# A nanobody against antibiotic biosynthesis monooxygenase, side chain by side chain

The target was antibiotic biosynthesis monooxygenase from Pseudomonadota.

Target sequence: MIYEIALLPVHKEYVERFSCAFAEVALLLSRAKGYGGHLLARGVETPELFNLIVRWESLEDHTPGFEASEDHLTFMTGLQKYFSEEPRVYHIEGEGESFDTDDDMSSAVRTGNASASRGLWR

Starting nanobody, numbered sequentially rather than by an antibody scheme: EVQLVESGGGLVQPGGSLTLSCAASGFTFSDELMAWYRQAPGKKRELVAGITDPGWAAYMDSVKGRFTISRDNAKNSVYLQMNSLRAEDTAVYYCATVGDDGGTFELVWGQGTLVTVSS

Here is the predicted structure of the unmutated complex.
């Protein structure tokens, strides 16, 4: 299972609006081939740094799959004006879901190779 | 009406260079993400490169190091500098952006410019 980790630095004046802006384009992400869910979370220590975590069936479903798609162009057009700096994107590999249990937080930490960071997120 | 007009295509030998231009009108260019796509005969249209309003550029792996996307907001233009051209770069190249018509995002395409890289 592949997880995309996207670090999204957002202008301070837009922090309160960013979740709504994301919601306007979220369908474009959620209908992508290989999409398995996402979490958009605001940073606690740095509230202007949002974290977008996306579950993908495979690395290729995200890059080049979604990133090369026309939906991605539309998705980025809806979001790019909110970013204060260039987003950074990483990929990590893990075993199944660890967040769908109510009282068991024993997420499997894979000791295998982490996926190398991909280049620029667009 | 949003319009994109590509130019600069032509016939070039392998290893050669071309610069494509895309002139944009009918929208506020400085706020928009711009992209180049290409479509080779019998193939799906594929992304080549994109550039954000602040100038953050990204490229497909097949063109990294050979192609450079840039924009000139004063001229409402986006460019694709293509170096070290190969036969597999033969395609119709399209400029693209996303129009916002009252909260509905739609892709806008130019008519395309043909690049032929012949041996």

Every structure and binding outcome here came from computational prediction, and none was measured.

## Around the CDR2 loop

The first step was A57Y, in the binder's CDR2, where Ala57 had no consistent contact with the target. Following this change, the target was predicted to be bound far worse than by the starting design. The complex could no longer be modelled with confidence, so there were no new contacts to inspect. A tyrosine ring may simply have been too large for this part of the loop, and Ala57 stayed.

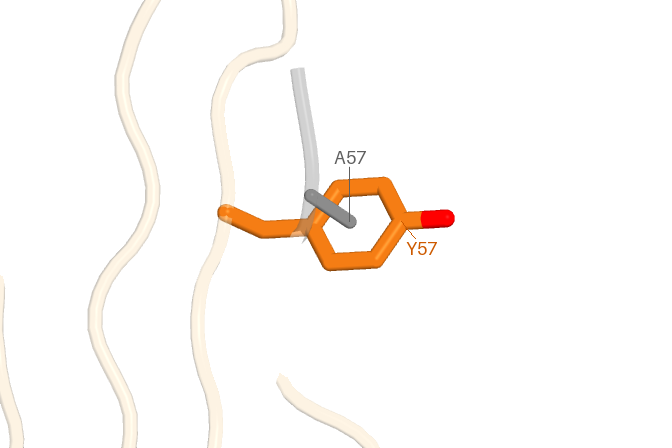
A57Y, with the old side chain in gray and the new one in orange; target residues are blue in these close-ups, though none is near enough to appear here. These views use one predicted model apiece and draw its polar contacts as dashes; the discussion ignores those that don't recur across predictions.

Next door, A58K replaced an alanine that only grazed the target's Leu120. With this change, the binder was predicted to hold the target more tightly. The new Lys58 formed a salt bridge with the target's Glu67, and over in CDR3, Phe105 picked up a contact with the target's Gly78. Lysine probably helped by carrying a positive charge out to an acid that alanine could not reach. This became the best design so far.

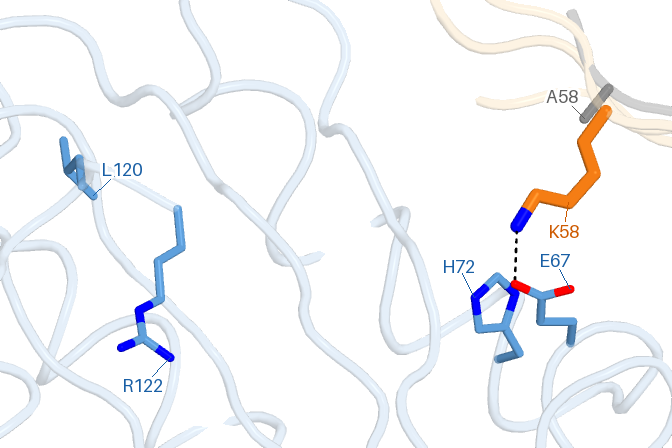
A58K, shown with the target's Glu67, His72, Leu120 and Arg122.

P54N exchanged a CDR2 proline, which brushed the target's Gln80, for a small polar residue. The change was computed to be roughly neutral for binding. Asn54 made only a glancing contact with the target's Phe83. Elsewhere, the binder's Tyr37 and Asp53 settled against the target's Leu73 and Gln80 respectively, while its Phe105 left Gly78. One marginal contact seemed to be worth about as much as another, and the change was not kept.

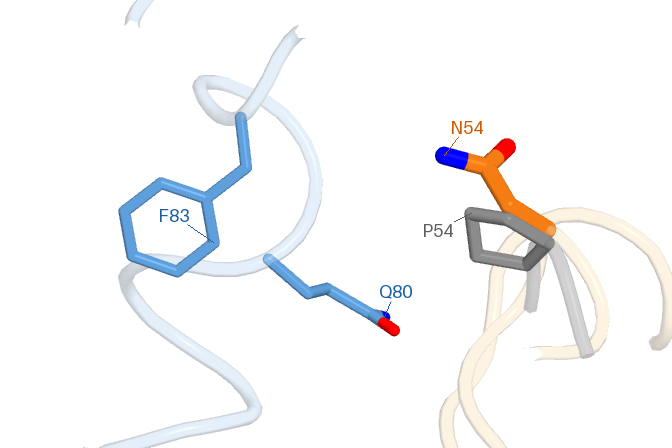
P54N beside the target's Gln80 and Phe83.

## The target's helix and the loop that follows it

V98Y altered a CDR3 valine that nestled against Leu73, Thr74 and Thr77 on a target helix. What it produced in the prediction was far weaker binding than that of the best design so far. No reliable arrangement of the two proteins emerged. Valine already lay close against the helix, so the much larger tyrosine probably had nowhere to go without pushing the partners apart. Val98 stayed.

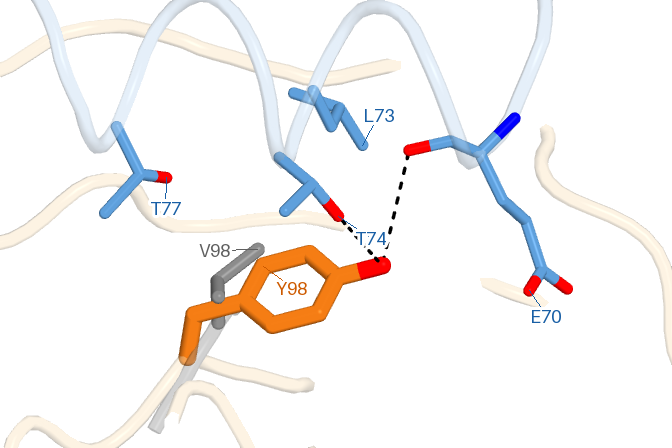
V98Y with the target's Glu70, Leu73, Thr74 and Thr77.

W56R/L107N changed both CDR2 and CDR3. The binder's Trp56 had lain along the target's loop from Phe83 to Pro87, and its Leu107 had rested on the helix at Glu70 and Leu73. Following the pair, the target was expected to be bound far worse than by the best design so far. The binder could not be placed with any confidence. Losing nonpolar surface at two separate patches was a plausible cause, though the step could not divide the blame. Both changes were dropped.

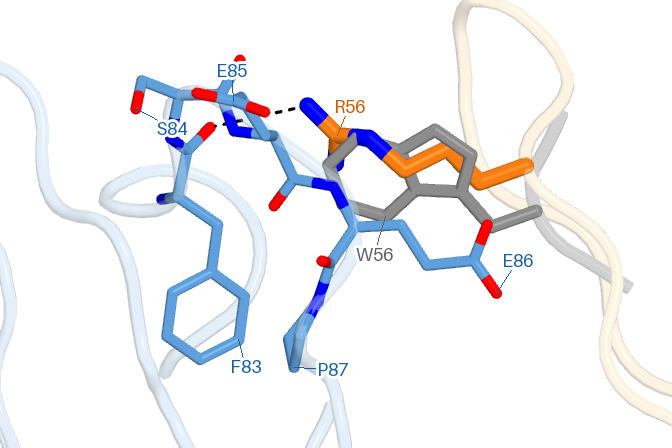
W56R, from the W56R/L107N pair, with the target's Phe83, Ser84, Glu85, Glu86 and Pro87.

P54R returned to the binder's Pro54 and its faint contact with the target's Gln80. On this binder, arginine was predicted to give a tighter hold on the target. Arg54 made a hydrogen bond to the backbone of the target's Phe83, and its neighbor Asp53 packed against the target's Gln80. A long, positively charged side chain may have suited the approach to this acidic loop better than proline or the shorter, neutral asparagine. P54R joined A58K in the best design so far.

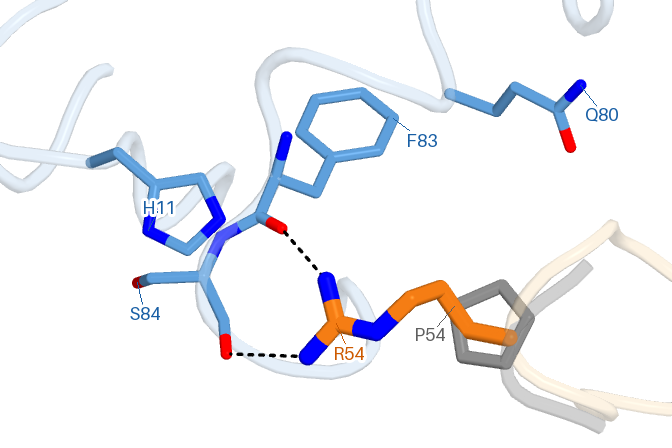
P54R with the target's His11, Gln80, Phe83 and Ser84.

L33I/W56F made two conservative swaps. Leu33, in CDR1, had sat against the target's Leu73 and Met76, while the binder's Trp56 covered the target's Phe83, Glu85, Glu86 and Pro87. The pair was computed to be unfavorable for binding and was set aside.

Ile33 kept both of leucine's partners and added the target's Gln80, but Phe56 reached only Glu86. The binder's Asp53 also lost its backbone hydrogen bond with Gln80, and its Leu107 slipped off Leu73. The smaller ring's reduced coverage of the loop looked the likelier cause, although neither change was tested alone.

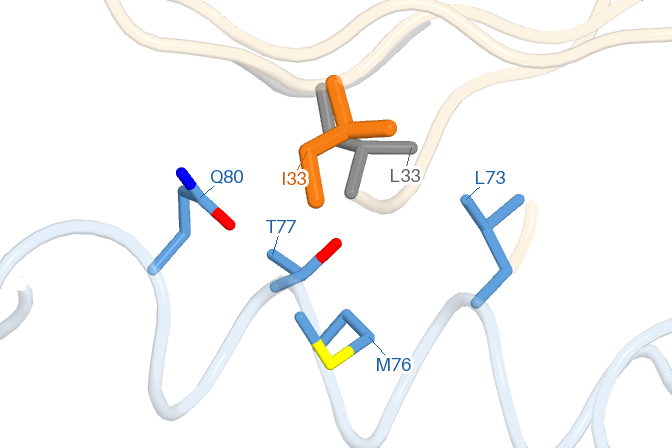
L33I, from the L33I/W56F pair, with the target's Leu73, Met76, Thr77 and Gln80.

W56R/L107N then came up again, this time on the design carrying Arg54. The binder's Trp56 still lay over the target's Phe83, Glu85, Glu86 and Pro87, and its Leu107 over Glu70 and Leu73. What the pair produced was far weaker predicted binding, once more without a trustworthy model of the complex. The gain at position 54 apparently could not make up for disturbing these two patches, and the pair was discarded.

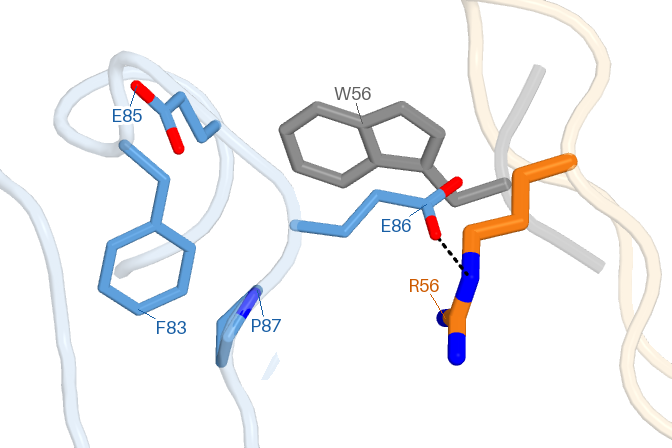
W56R, made together with L107N, beside the target's Phe83, Glu85, Glu86 and Pro87.

## CDR3 and the residues facing the target's Gln80

G99L put a side chain on a CDR3 glycine that had no stable contact with the target. Following this change, the target was predicted to be bound better than by the best design so far, and Leu99 was carried forward.

The leucine had no stable target contact either. The binder's Phe105 gained the target's Thr77, while its Tyr37 lost Glu70 and its Leu107 lost Leu73, shifts that did not clearly explain the result. Glycine allows a backbone unusual freedom, so replacing it may have steadied CDR3 in a useful shape.

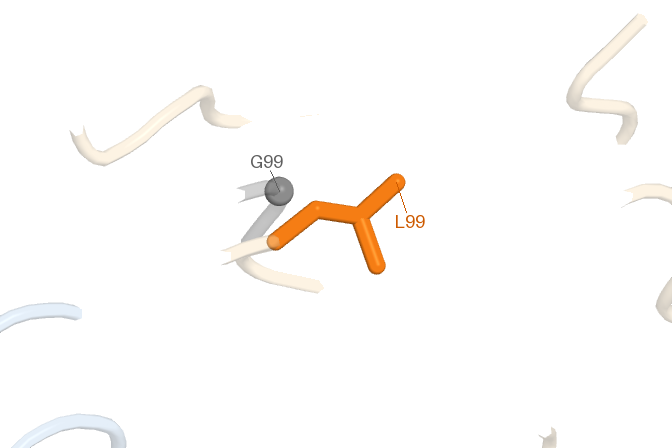
G99L, with no target residue close enough to be drawn.

D53H replaced a CDR2 aspartate that leaned on the target's Gln80 and shared a backbone hydrogen bond with it. As for binding, this variant was modelled to hold the target much like the best design so far. His53 kept those interactions, added another hydrogen bond to Gln80 and reached the target's Lys81. The binder's Arg54 also bonded to the backbone of the target's Ser84. New polar contacts often do little more than replace bonds to water, which may be why they brought no clear benefit. Asp53 stayed.

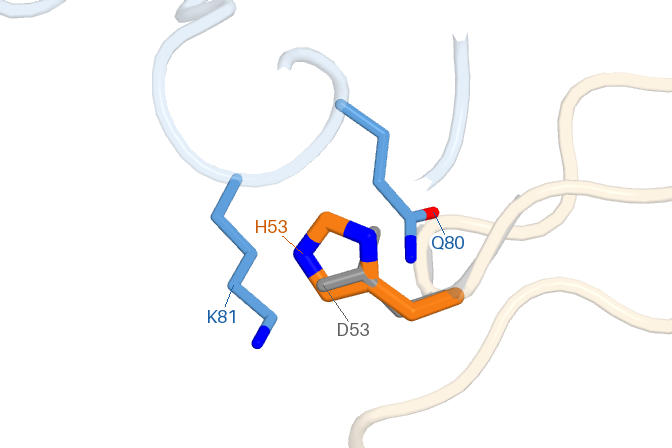
D53H with the target's Gln80 and Lys81.

D31Y changed a CDR1 residue that met the target's Gln80 through a backbone hydrogen bond. It was predicted to be about neutral for binding. Tyr31 made the same bond and nothing more. An interaction through the backbone can survive a very different side chain, which probably explained the tolerance here. The change was not kept.

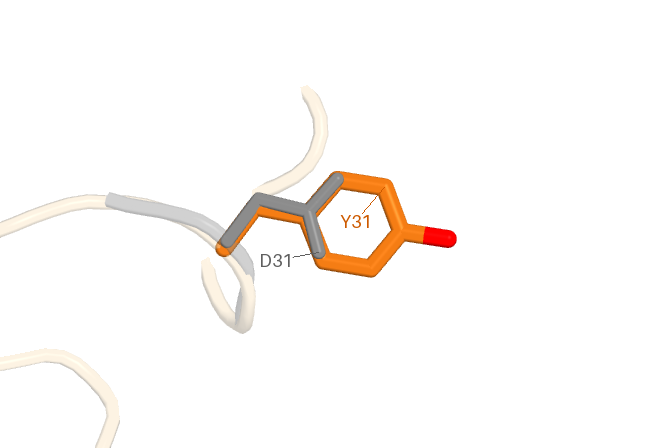
D31Y, with no target residue within drawing range.

A96F/F105H altered two CDR3 positions. Ala96 had only skimmed the target's Leu73, whereas Phe105 spread across the target's Val25, Thr74, Thr77 and Gly78. What the two changes produced was far weaker computed binding, and neither was carried forward.

Phe96 pressed against the target's Glu70 and Leu73, but His105 retained only Thr74. The binder's Leu33, Ala35 and Leu107 also lost their contacts with the target's Met76, Leu73 and Glu70 respectively. Added bulk at 96 may have propped the surfaces apart, the smaller and more polar ring at 105 may have covered its patch poorly, or both.

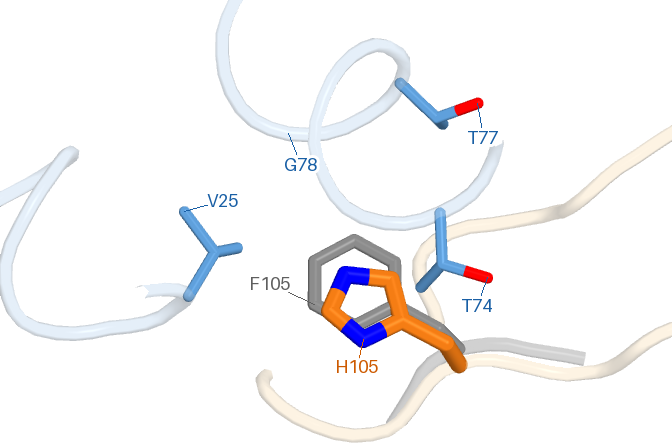
F105H, from the A96F/F105H pair, with the target's Val25, Thr74, Thr77 and Gly78.

## CDR2 on either side of Trp56

R54K/A57T came next. The binder's Arg54 had been hydrogen-bonded to the target's His11 and to the backbone of Phe83, while its Ala57 now lightly touched the target's Glu86. Following the pair, the target was expected to be bound better than by the best design so far, and both changes were kept.

Lys54 merely brushed the target's Gln80, Lys81 and Phe83, and Thr57 remained at the fringe of Glu86. In the binder's framework, Tyr37 regained the target's Glu70, and Leu47 formed a backbone-to-backbone hydrogen bond with the target's Ala68. Meanwhile, the binder's Asp31 and Asp53 lost their backbone bonds with Gln80. The nanobody may have seated itself a little differently, but the changed residues' own contacts did not account for the gain.

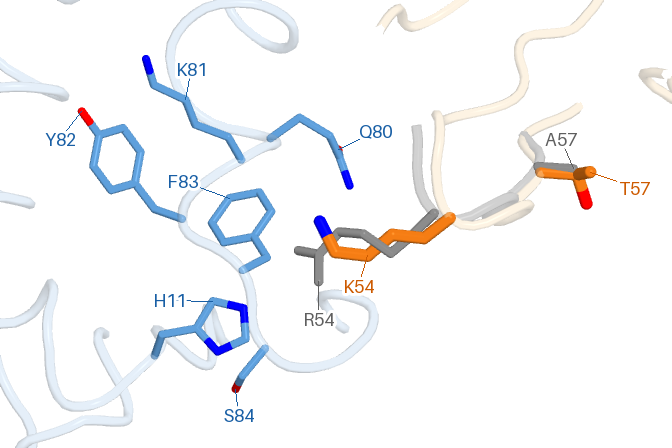
R54K/A57T with the target's His11, Gln80, Lys81, Tyr82, Phe83 and Ser84.

K54R undid half of that step, keeping Thr57 but replacing the lysine that skirted the target's Gln80, Lys81 and Phe83. With arginine back, the binder was predicted to hold the target about as well as the best design so far. Arg54 recovered its hydrogen bond to the Phe83 backbone, so that bond seemed to matter less than the length and positive charge the two residues share. The tie also pointed to A57T as the likely source of the previous gain. Lys54 stayed.

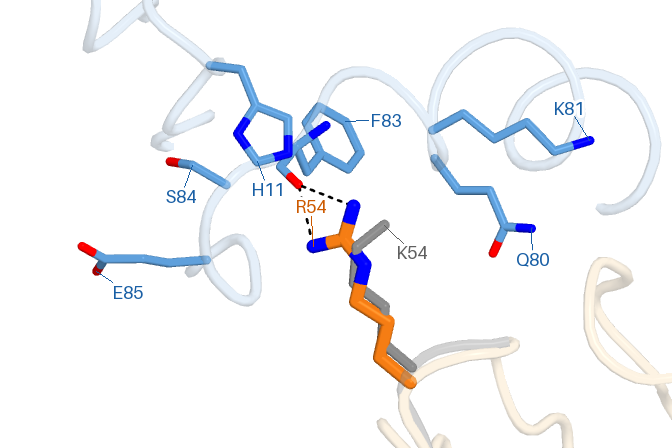
K54R with the target's His11, Gln80, Lys81, Phe83, Ser84 and Glu85.

## Side chains against the target's Leu73 and Glu86

L33K placed a charge where the binder's Leu33 had met the target's Leu73 and Met76. The change was computed to be unfavorable for binding. Lys33 held on to Leu73 but lost Met76. Lysine's hydrocarbon stem can imitate part of a leucine, but its charged tip was probably a poor match for these two greasy partners. Leu33 was retained.

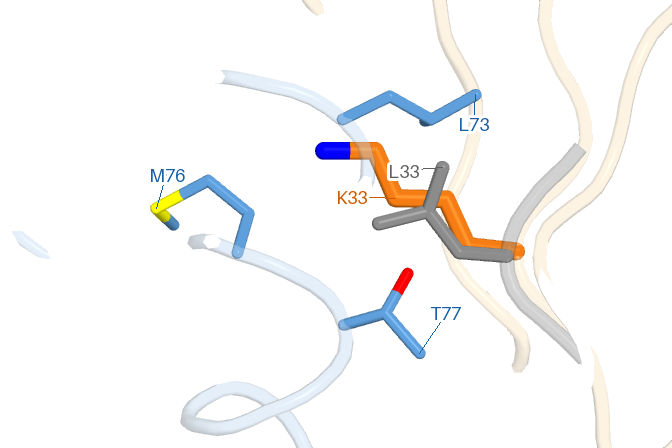
L33K with the target's Leu73, Met76 and Thr77.

W56N changed only the CDR2 tryptophan that lay across the target's Phe83, Glu85, Glu86 and Pro87. What it produced in the model was weaker binding than that of the best design so far. Asn56 touched Glu86 and made a hydrogen bond to it, but left the rest of the loop uncovered. Despite its acidic residues, this loop seemed to reward a broad, flat ring more than a small polar partner. Trp56 stayed.

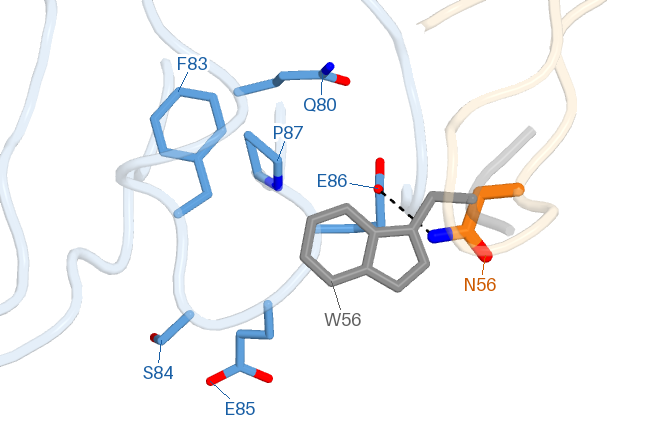
W56N with the target's Gln80, Phe83, Ser84, Glu85, Glu86 and Pro87.

V98S shrank the CDR3 valine that sat against the target's Leu73, Thr74 and Thr77. Following this change, the target was predicted to be bound about as well as by the best design so far, so Val98 remained.

Ser98 touched the same residues and added a hydrogen bond to Thr74. The binder's Arg45 formed a salt bridge with the target's Glu70, its Tyr37 reached Ser69 and its Leu107 regained Leu73, while its Ala35 lost Leu73. Set beside the tyrosine result, this suggested that small size mattered more than hydrophobicity at position 98.

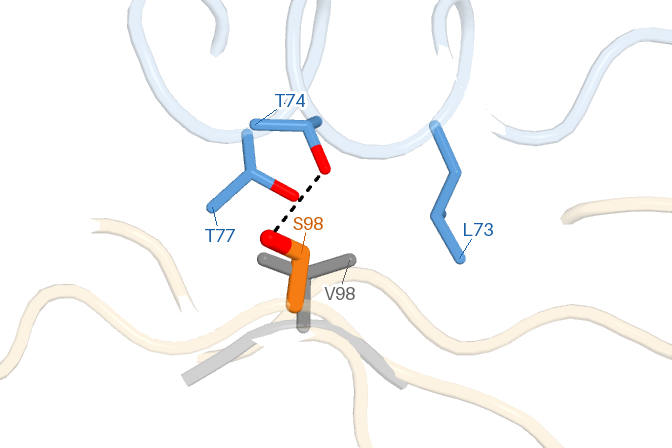
V98S with the target's Leu73, Thr74 and Thr77.

## The whole interface

The best design overall differed from the start by P54K/A57T/A58K/G99L. It was predicted to bind far better than the starting nanobody, and its interface was modelled with confidence.

Its sequence: EVQLVESGGGLVQPGGSLTLSCAASGFTFSDELMAWYRQAPGKKRELVAGITDKGWTKYMDSVKGRFTISRDNAKNSVYLQMNSLRAEDTAVYYCATVLDDGGTFELVWGQGTLVTVSS

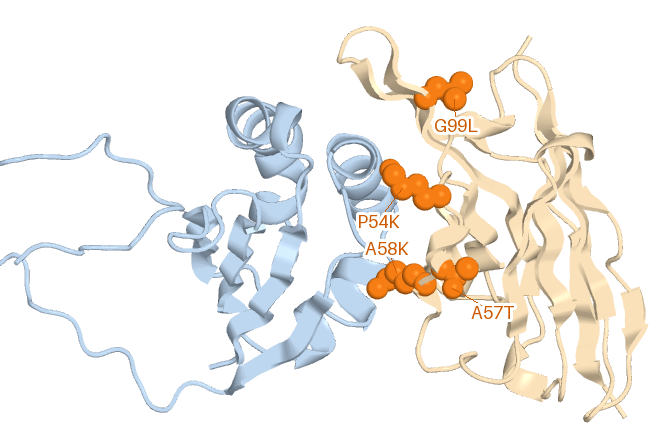
The whole final complex, with the target in pale blue, the binder in pale orange and the side chains that differ from the start as orange spheres.

The predictions favored a binder that laid a closely fitting, mostly nonpolar surface against the target's helix. The binder's Leu33, Ala35, Tyr37 and Val98 gathered around the target's Leu73, its Phe105 spanned Val25, Thr74, Thr77 and Gly78, and its Leu107 and Trp109 rested on Glu70. Beyond the helix, they favored a large aromatic side chain at binder position 56 to cover the target's loop from Phe83 to Pro87. They also favored lysine at 58 to pair with the target's Glu67, next to where the framework's Leu47 and Met60 met the target's Ala68.

At the binder's margins, the predictions favored lysine or arginine at 54, probably threonine at 57, and leucine over glycine at 99. Positions 31 and 53 tolerated the alternatives tried, and 98 accepted either valine or serine. The changes to avoid, going by these predictions, were a bulky ring at 57 or 98, a lysine at 33 and a small polar residue in place of Trp56, along with the pairs L33I/W56F, W56R/L107N and A96F/F105H.